# Side-chain preferences of a nanobody against ROS kinase

The target is a sequence from Rhizoctonia solani annotated as proto-oncogene tyrosine-protein kinase ROS, and may represent only part of that protein. The binder, a nanobody, is modelled on a site formed by helices and two loop segments.

Target sequence: MDQSIRWAAPELLEGREAPTDKGDIYSLGMTILEVLTGSQPYAGIDALTALENIISGKLPERPEKYLPSGSKPADLLWSLLNDCWAYDPQQRPAAAKVQDKLGSLVAKFTQEFSAGV

Starting nanobody: QVQLVESGGGLVQAGGSLTLSCVASGRTISNFAVGWFRQAPGKEREFVAAIYVNARYTNYADSVKGRFTISRDDAKNTVYLQMNSLKPEETAVYYCAAGRYRGNVDDEADYDYWGQGTQVTVSS

The predicted pose of the binder on its target:
Amino acid sequence: MDQSIRWAAPELLEGREAPTDKGDIYSLGMTILEVLTGSQPYAGIDALTALENIISGKLPERPEKYLPSGSKPADLLWSLLNDCWAYDPQQRPAAAKVQDKLGSLVAKFTQEFSAGV
Amino acid sequence: QVQLVESGGGLVQAGGSLTLSCVASGRTISNFAVGWFRQAPGKEREFVAAIYVNARYTNYADSVKGRFTISRDDAKNTVYLQMNSLKPEETAVYYCAAGRYRGNVDDEADYDYWGQGTQVTVSS
């Protein structure tokens, strides 16, 4: 199996759809999670269980160490990741919308760090 | 935000049937697991049934297996609980809840949005 299961959308893993832009948005969300945590999605969970989680629609847990609940920028980023992981591909945001939201979040994190200095 | 409104409760004789509906607004529920919980007077709220984000997956409390059926219609933003062969001990307020399914569907702590409940009364 050459494709990475942990980043793949459920419709791709079930063979219901060929690869699409919406499947790529799901994978982008998982990549962002990996960058934030330094670990693959579903870290510490075996491959069969991770596959079952994805197919059943079970989402990754919120990495509180990196995205603490109650931090407004962290809550917004977490909300964006959850949107990327929408089980229904048609409910996932378009790439341009993800880019806009990430850009806004980066600016907000930078502003808060500067204000706190 | 998701608002959930339960309906279909009421008075029914033992052995009878009711269908509960949970209508969501604000957002589509297609990305949420949906659970039904119930609370009888003086008791803790308990799990009844859940339908996963992938509708092929469901979970039922042992006490209702074979009598209750949960289903979803994402086009109508609605989840149904068909309750057959009702027993007097199933008298309770029934709550619909929705969450983005990360933990166990039978754990109320894993649900973010809750309805106000609908009363089901099963007479002897």
């Amino acid at each position: 199996m050459d494709q990475s299961i942990r980043w793949a959308a459920p419709e791709l893993l079930e063979g219901r759809e060929a690869p699409t832009d919406k499947g790529d948005i799901y994978s982008l969300g998982m990549t962002i999670l990996e960058v934030l945590t330094g670990s693959q999605p579903y870290a510490g969970i075996d491959a069969l269980t991770a596959l079952e989680n994805i197919i059943s629609g079970k989402l990754p847990e919120r990495p509180e160490k990196y995205l603490p609940s109650g931090s407004k920028p962290a809550d917004l980023l977490w909300s964006l990741l959850n949107d990327c992981w929408a089980y229904d591909p048609q409910q996932r945001p378009a790439a341009a919308k993800v880019q806009d939201k990430l850009g806004s979040l980066v600016a907000k994190f930078t502003q808060e760090f500067s204000a706190g200095v | 935000q998701v608002q959930l409104v339960e309906s279909g409760g009421g008075l029914v004789q033992a052995g009878g049937s009711l269908t509960l509906s949970c209508v969501a607004s604000g957002r589509t529920i297609s990305n949420f697991a949906v659970g039904w919980f119930r609370q009888a007077p003086g008791k803790e709220r308990e799990f009844v049934a859940a339908i996963y984000v992938n509708a092929r997956y469901t979970n039922y409390a042992d006490s209702v297996k074979g009598r209750f059926t949960i289903s979803r219609d994402d086009a109508k933003n609605t989840v149904y609980l068909q309750m057959n062969s009702l027993k007097p001990e199933e008298t309770a307020v029934y709550y619909c809840a929705a969450g983005r399914y990360r933990g166990n569907v039978d754990d109320e702590a894993d649900y973010d949005y809750w309805g106000q409940g609908t009363q089901v009364t099963v007479s002897s």

Numbering is sequential along each chain and does not follow an antibody scheme. The nanobody's CDR1 loop lies near target Ala86 and Gln91, while CDR2 meets target Glu14, Ile55, Ser56 and Tyr87. CDR3 follows the target loop around Leu59 and reaches Trp78 and Asn82.

All structures and effects described here are computed, and none was measured experimentally. Each variant is made from and compared with the current lead, the best design up to that point.

## CDR1 and CDR2 around target Tyr87

Variant 1 combines Ser30→Glu and Asn54→Thr. Binder Ser30 only grazes target Tyr87, Asp88 and Gln91, whereas Asn54 hydrogen-bonds to target Glu14, Tyr87 and the Ile55 backbone. The pair is predicted to weaken binding greatly. No reliable pose emerges. Loss of the asparagine's bonds is a plausible cause, but the two edits cannot be separated.

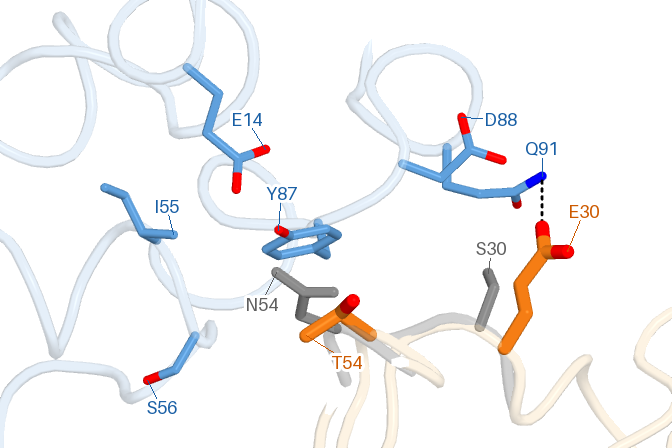
Ser30→Glu and Asn54→Thr, with old side chains in gray, new ones in orange and target residues, including Glu14, Tyr87 and Asp88, in blue. Here and below, any dashes link polar atoms that lie close in one sampled model; the text counts only contacts that most of the models share.

Variant 2 makes the edit Val53→Pro, where the valine rests against target Tyr87. The result is a large predicted gain, and this variant becomes the current lead. Proline keeps that contact and adds target Gly57, while binder Tyr52 now packs against target Ser56 and binder Asn54 forms a backbone hydrogen bond with it. Because proline restricts the backbone, it may hold CDR2 in a shape that fits this surface.

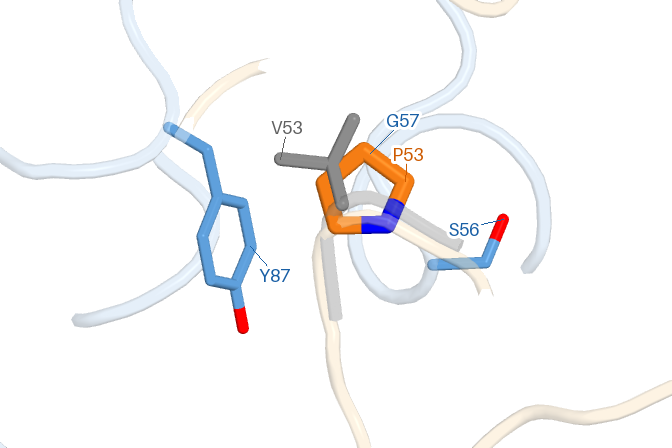
Val53→Pro with target Ser56, Gly57 and Tyr87.

Variant 3 pairs Tyr52→Phe with Arg56→Asn. The tyrosine touches target Ser56, and the arginine forms a salt bridge with target Glu14. Together the edits are predicted to impair binding. Phenylalanine retains the contact, but asparagine finds no lasting partner and CDR3 loses some packing. The missing salt bridge may be responsible, although neither edit is tested alone.

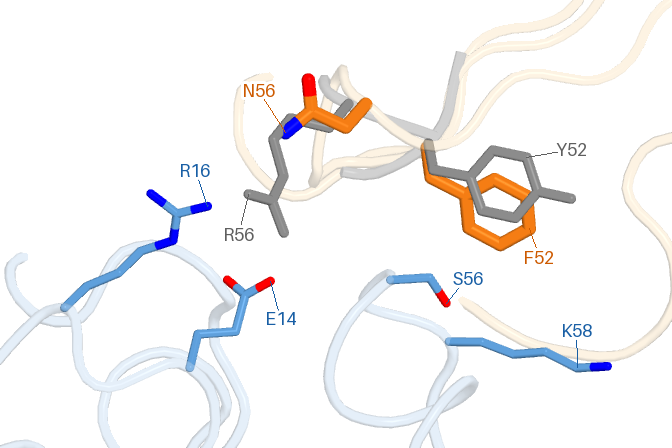
Tyr52→Phe and Arg56→Asn with target Glu14, Arg16, Ser56 and Lys58.

In variant 4, Asn31→Phe replaces a residue that touches target Ala86 and hydrogen-bonds to the backbone of Tyr87 and Asp88. A predicted loss follows. The ring packs against target Ala86 and Gln91, but this apparently does not compensate for the lost hydrogen bonds.

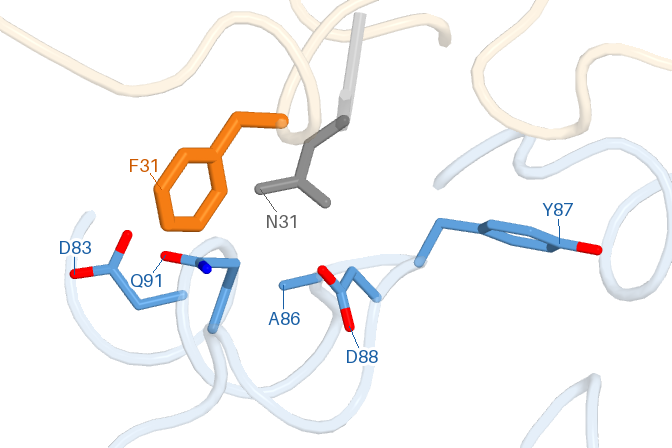
Asn31→Phe with target Ala86, Tyr87, Asp88 and Gln91.

## CDR3 along the target's Leu59 loop

Variant 5 carries Arg102→Tyr. The arginine lies against target Leu59 and Trp78 and hydrogen-bonds to Asn82 and the Pro60 backbone. This edit is predicted to weaken binding. Tyrosine preserves the packing and the Asn82 bond but not the bond to Pro60, suggesting that arginine's reach and multiple donor groups matter.

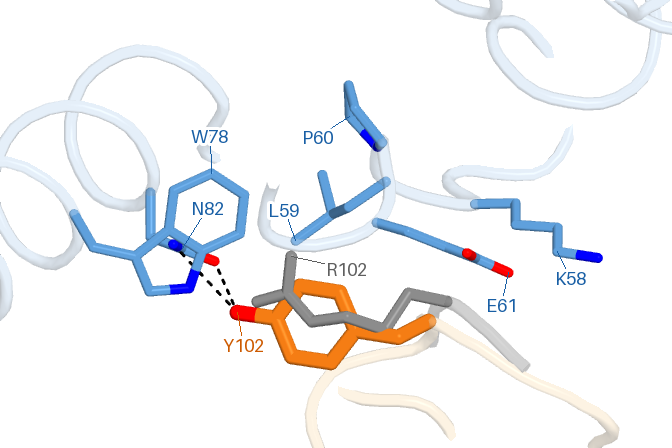
Arg102→Tyr with target Leu59, Pro60, Trp78 and Asn82.

Variant 6 applies Tyr101→Gln to a residue that packs against target Gly57 and Lys58 and shares a backbone hydrogen bond with Leu59. Predicted binding is essentially unchanged, and the current lead keeps its tyrosine. Glutamine loses the packing but retains the bond, and the backbone of binder Gly103 gains one to target Lys58. The main chain may matter more than the ring here.

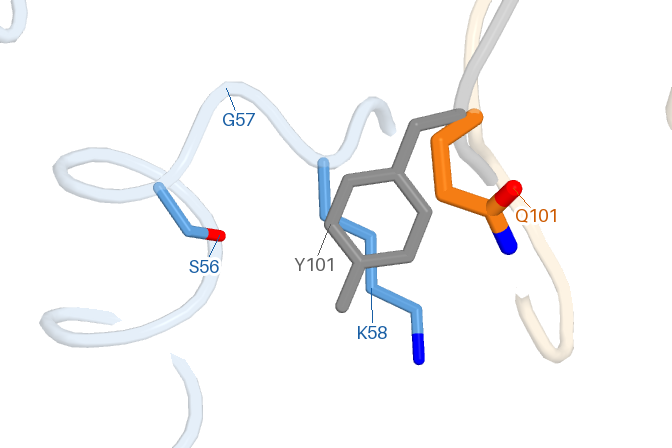
Tyr101→Gln with target Ser56, Gly57 and Lys58.

## The CDR2 turn

Variant 7 introduces Pro53→Ser, where proline contacts target Gly57 and Tyr87. The predicted loss is large. Serine, like the original valine, packs only against Tyr87, which supports the inference that proline supplies both fit and rigidity.

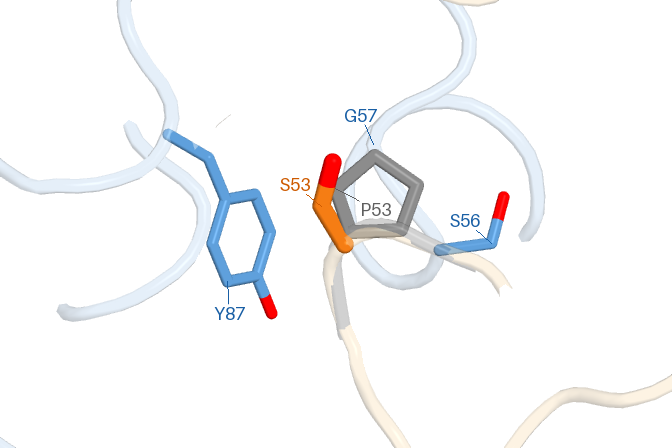
Pro53→Ser with target Ser56, Gly57 and Tyr87.

In variant 8, Ala55→Gly alters a residue with no persistent target contact. The edit is predicted to impair binding severely, and the nanobody can no longer be placed with confidence. Contacts do not explain this, though glycine may make the turn too flexible.

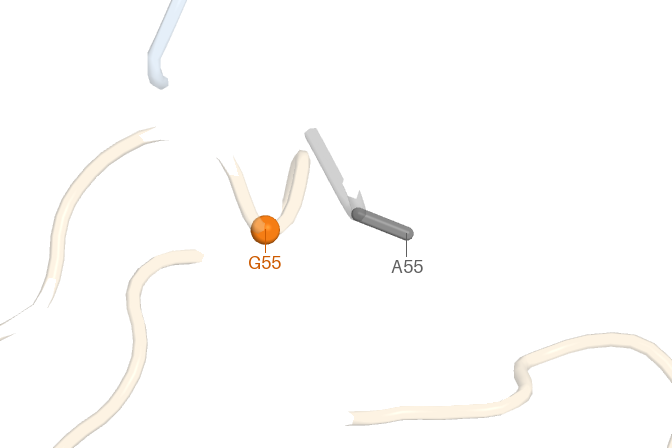
Ala55→Gly, with no target residue near enough to be drawn.

## The CDR3 and CDR2 contact patches

Variant 9 makes the edit Arg102→Phe, replacing the side chain that engages target Leu59, Pro60, Trp78 and Asn82. Binding is predicted to weaken. Phenylalanine lies against target Lys58 instead, and neighbouring CDR3 contacts rearrange. A ring without hydrogen-bond donors probably cannot hold the arginine's place.

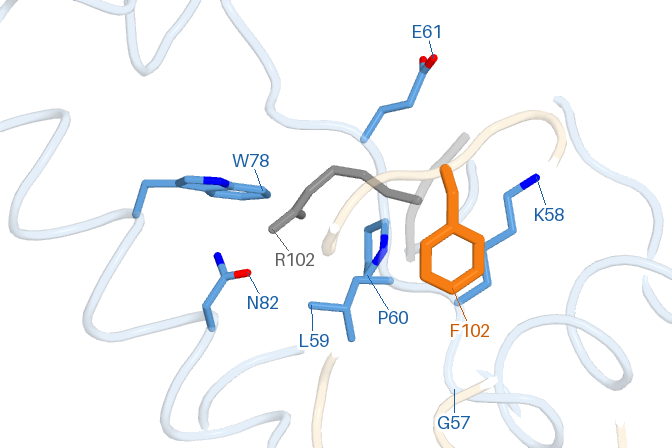
Arg102→Phe with target Lys58, Leu59, Pro60, Trp78 and Asn82.

Variant 10 combines Asn54→Asp and Tyr57→Phe. The asparagine bonds to target Glu14, Ile55, Ser56 and Tyr87, and the tyrosine packs against Ile55 and Ser56. The outcome is a large predicted loss, with no dependable pose. Aspartate would remove a donor and bring a negative charge near target Glu14, but loss of the tyrosine hydroxyl could also contribute.

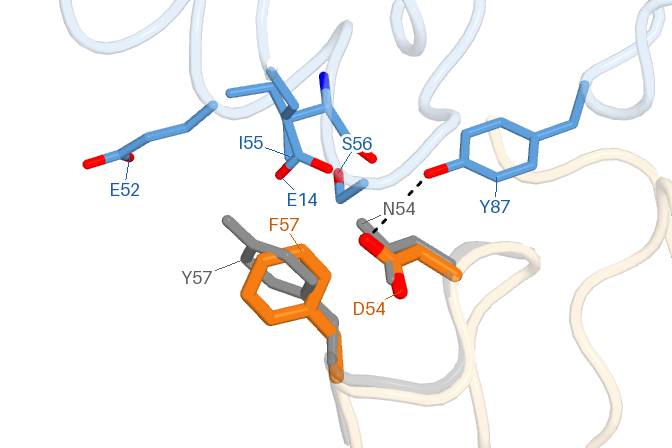
Asn54→Asp and Tyr57→Phe with target Glu14, Ile55, Ser56 and Tyr87.

Variant 11 carries Tyr57→Thr, exchanging the ring that covers target Ile55 and Ser56. This is predicted to weaken binding sharply. Threonine makes no stable contact, and binder Asn54 loses its bonds to target Glu14, Ser56 and Tyr87. Binder Arg56 also comes near the like-charged target Arg16. The ring thus appears to help position the rest of CDR2.

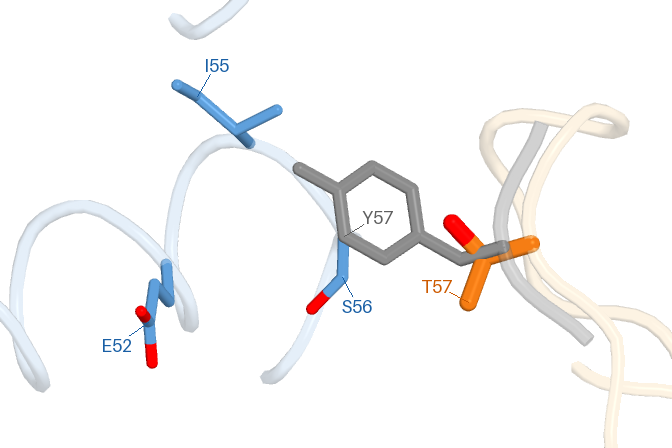
Tyr57→Thr with target Glu52, Ile55 and Ser56.

In variant 12, Arg102→Leu replaces the residue that packs against target Leu59 and Trp78 and bonds to Pro60 and Asn82. A large predicted loss results. Leucine merely brushes target Lys58, and binder Tyr101 shifts its packing to target Leu59 and Asn82. Hydrophobic character alone seems a poor substitute for length and a polar tip.

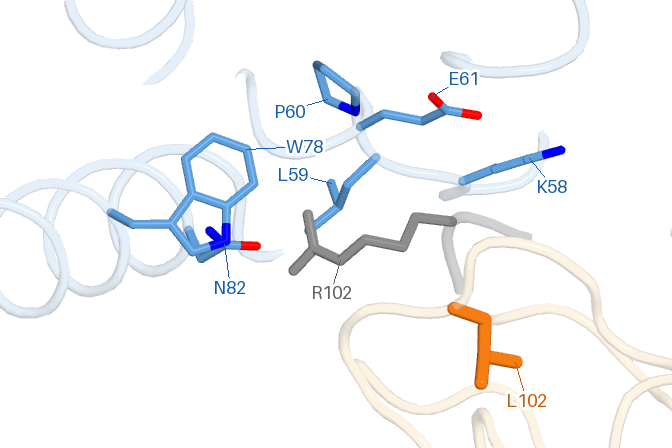
Arg102→Leu with target Lys58, Leu59, Pro60, Trp78 and Asn82.

Variant 13 introduces Tyr52→Ile, where the tyrosine leans on target Ser56. The edit is predicted to impair binding greatly. Isoleucine still touches Ser56, although binder Tyr57 loses its contact with target Ile55. So small a change hardly explains the outcome; a side chain that branches close to the backbone may distort CDR2.

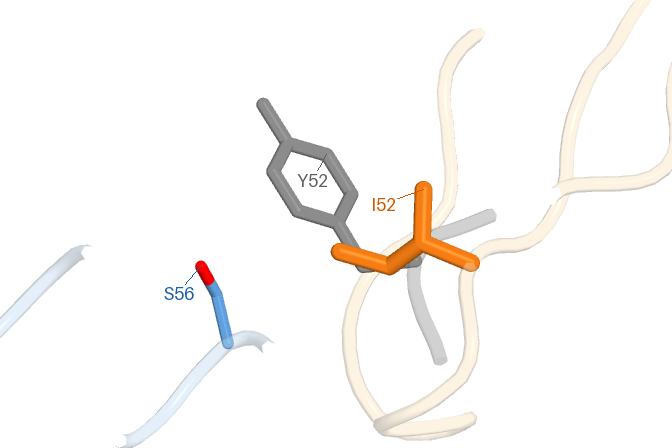
Tyr52→Ile with target Ser56.

Variant 14 applies Arg100→Tyr to a residue that packs against target Leu59 and Asn82. It is predicted to strengthen binding and becomes the current lead, with Pro53 retained. Tyrosine has the same partners, while binder Tyr101 loses contact with target Gly57. The contacts give no clear reason for the gain, but a rigid ring may cover this patch better than a flexible, charged chain.

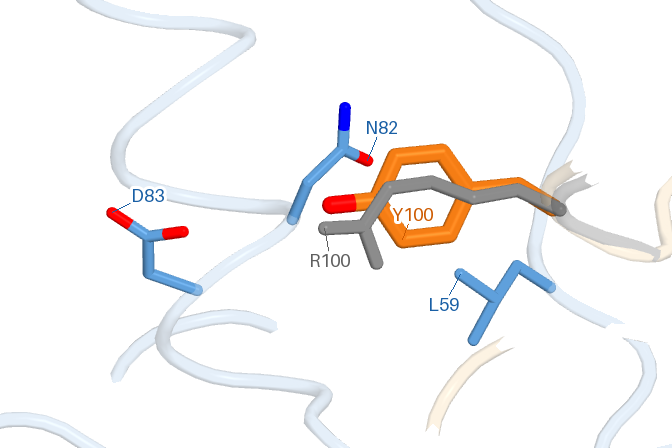
Arg100→Tyr with target Leu59, Asn82 and Asp83.

Variant 15 makes the edit Asn54→Phe, at the centre of the hydrogen bonds to target Glu14, Ile55, Ser56 and Tyr87. The predicted loss is severe, and the pose becomes uncertain. A bulky nonpolar ring probably neither fits this space nor satisfies its polar groups.

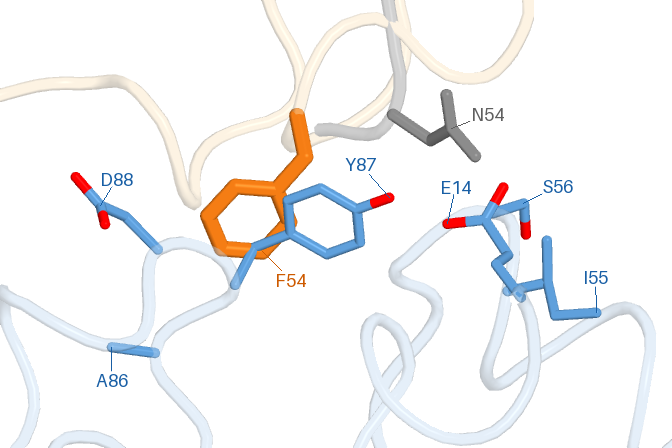
Asn54→Phe laid onto the earlier design's pose, with target Glu14, Ile55, Ser56 and Tyr87.

Variant 16 pairs Tyr52→Ala with Gly103→Arg. The tyrosine packs against target Ser56, and the glycine lightly touches target Lys58. The pair is predicted to improve binding, and both edits enter the current lead. Alanine scarcely reaches Ser56, whereas arginine packs against target Glu61 and forms a salt bridge with it. That charge pair is a plausible source of the gain, but neither edit is isolated.

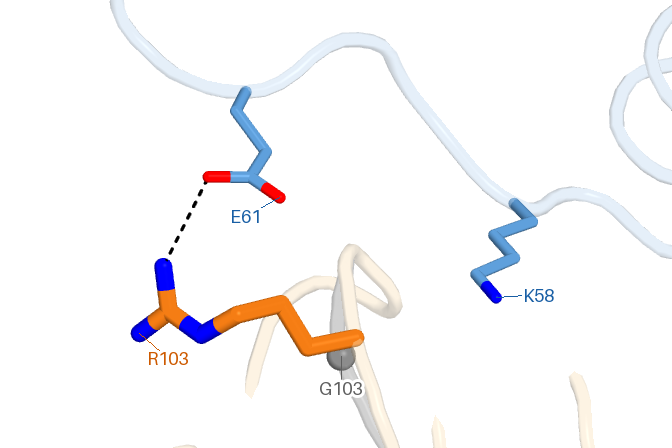
Gly103→Arg with target Lys58 and Glu61.

## The whole interface

Variant 16 is the best design overall. It carries Tyr52→Ala, Val53→Pro, Arg100→Tyr and Gly103→Arg, and shows a large predicted gain over the starting nanobody, with a confidently modelled interface.

Final nanobody: QVQLVESGGGLVQAGGSLTLSCVASGRTISNFAVGWFRQAPGKEREFVAAIAPNARYTNYADSVKGRFTISRDDAKNTVYLQMNSLKPEETAVYYCAAGYYRRNVDDEADYDYWGQGTQVTVSS

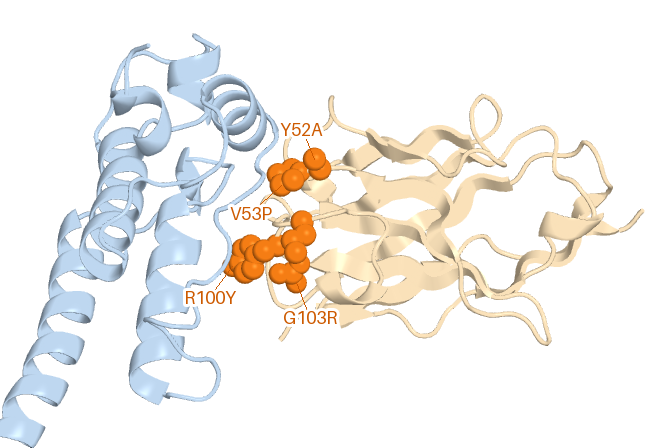
The final complex, with the target in pale blue, the binder in pale orange and side chains that differ from the start as orange spheres.

In CDR2, the predictions favor a firm turn with proline at 53 and alanine rather than glycine at 55. This turn presents the small, neutral amide of binder Asn54 to target Glu14, Tyr87 and the Ile55 backbone. They also favor keeping the ring of Tyr57 over target Ile55 and Ser56 and, less certainly, the positive charge of Arg56 beside target Glu14. In CDR1, hydrogen-bonding Asn31 is preferred to phenylalanine.

In CDR3, they favor tyrosine at 100 against target Leu59 and Asn82, and arginine at 102, which combines packing with hydrogen bonding. Position 101 bonds through its backbone and tolerates glutamine. Arginine at 103, facing target Glu61, is supported only in combination with alanine at 52.

The predictions argue against isoleucine at 52, a looser CDR2 turn, a short side chain at 57, and nonpolar replacements for the binder's hydrogen-bonding residues at 31, 54 and 102.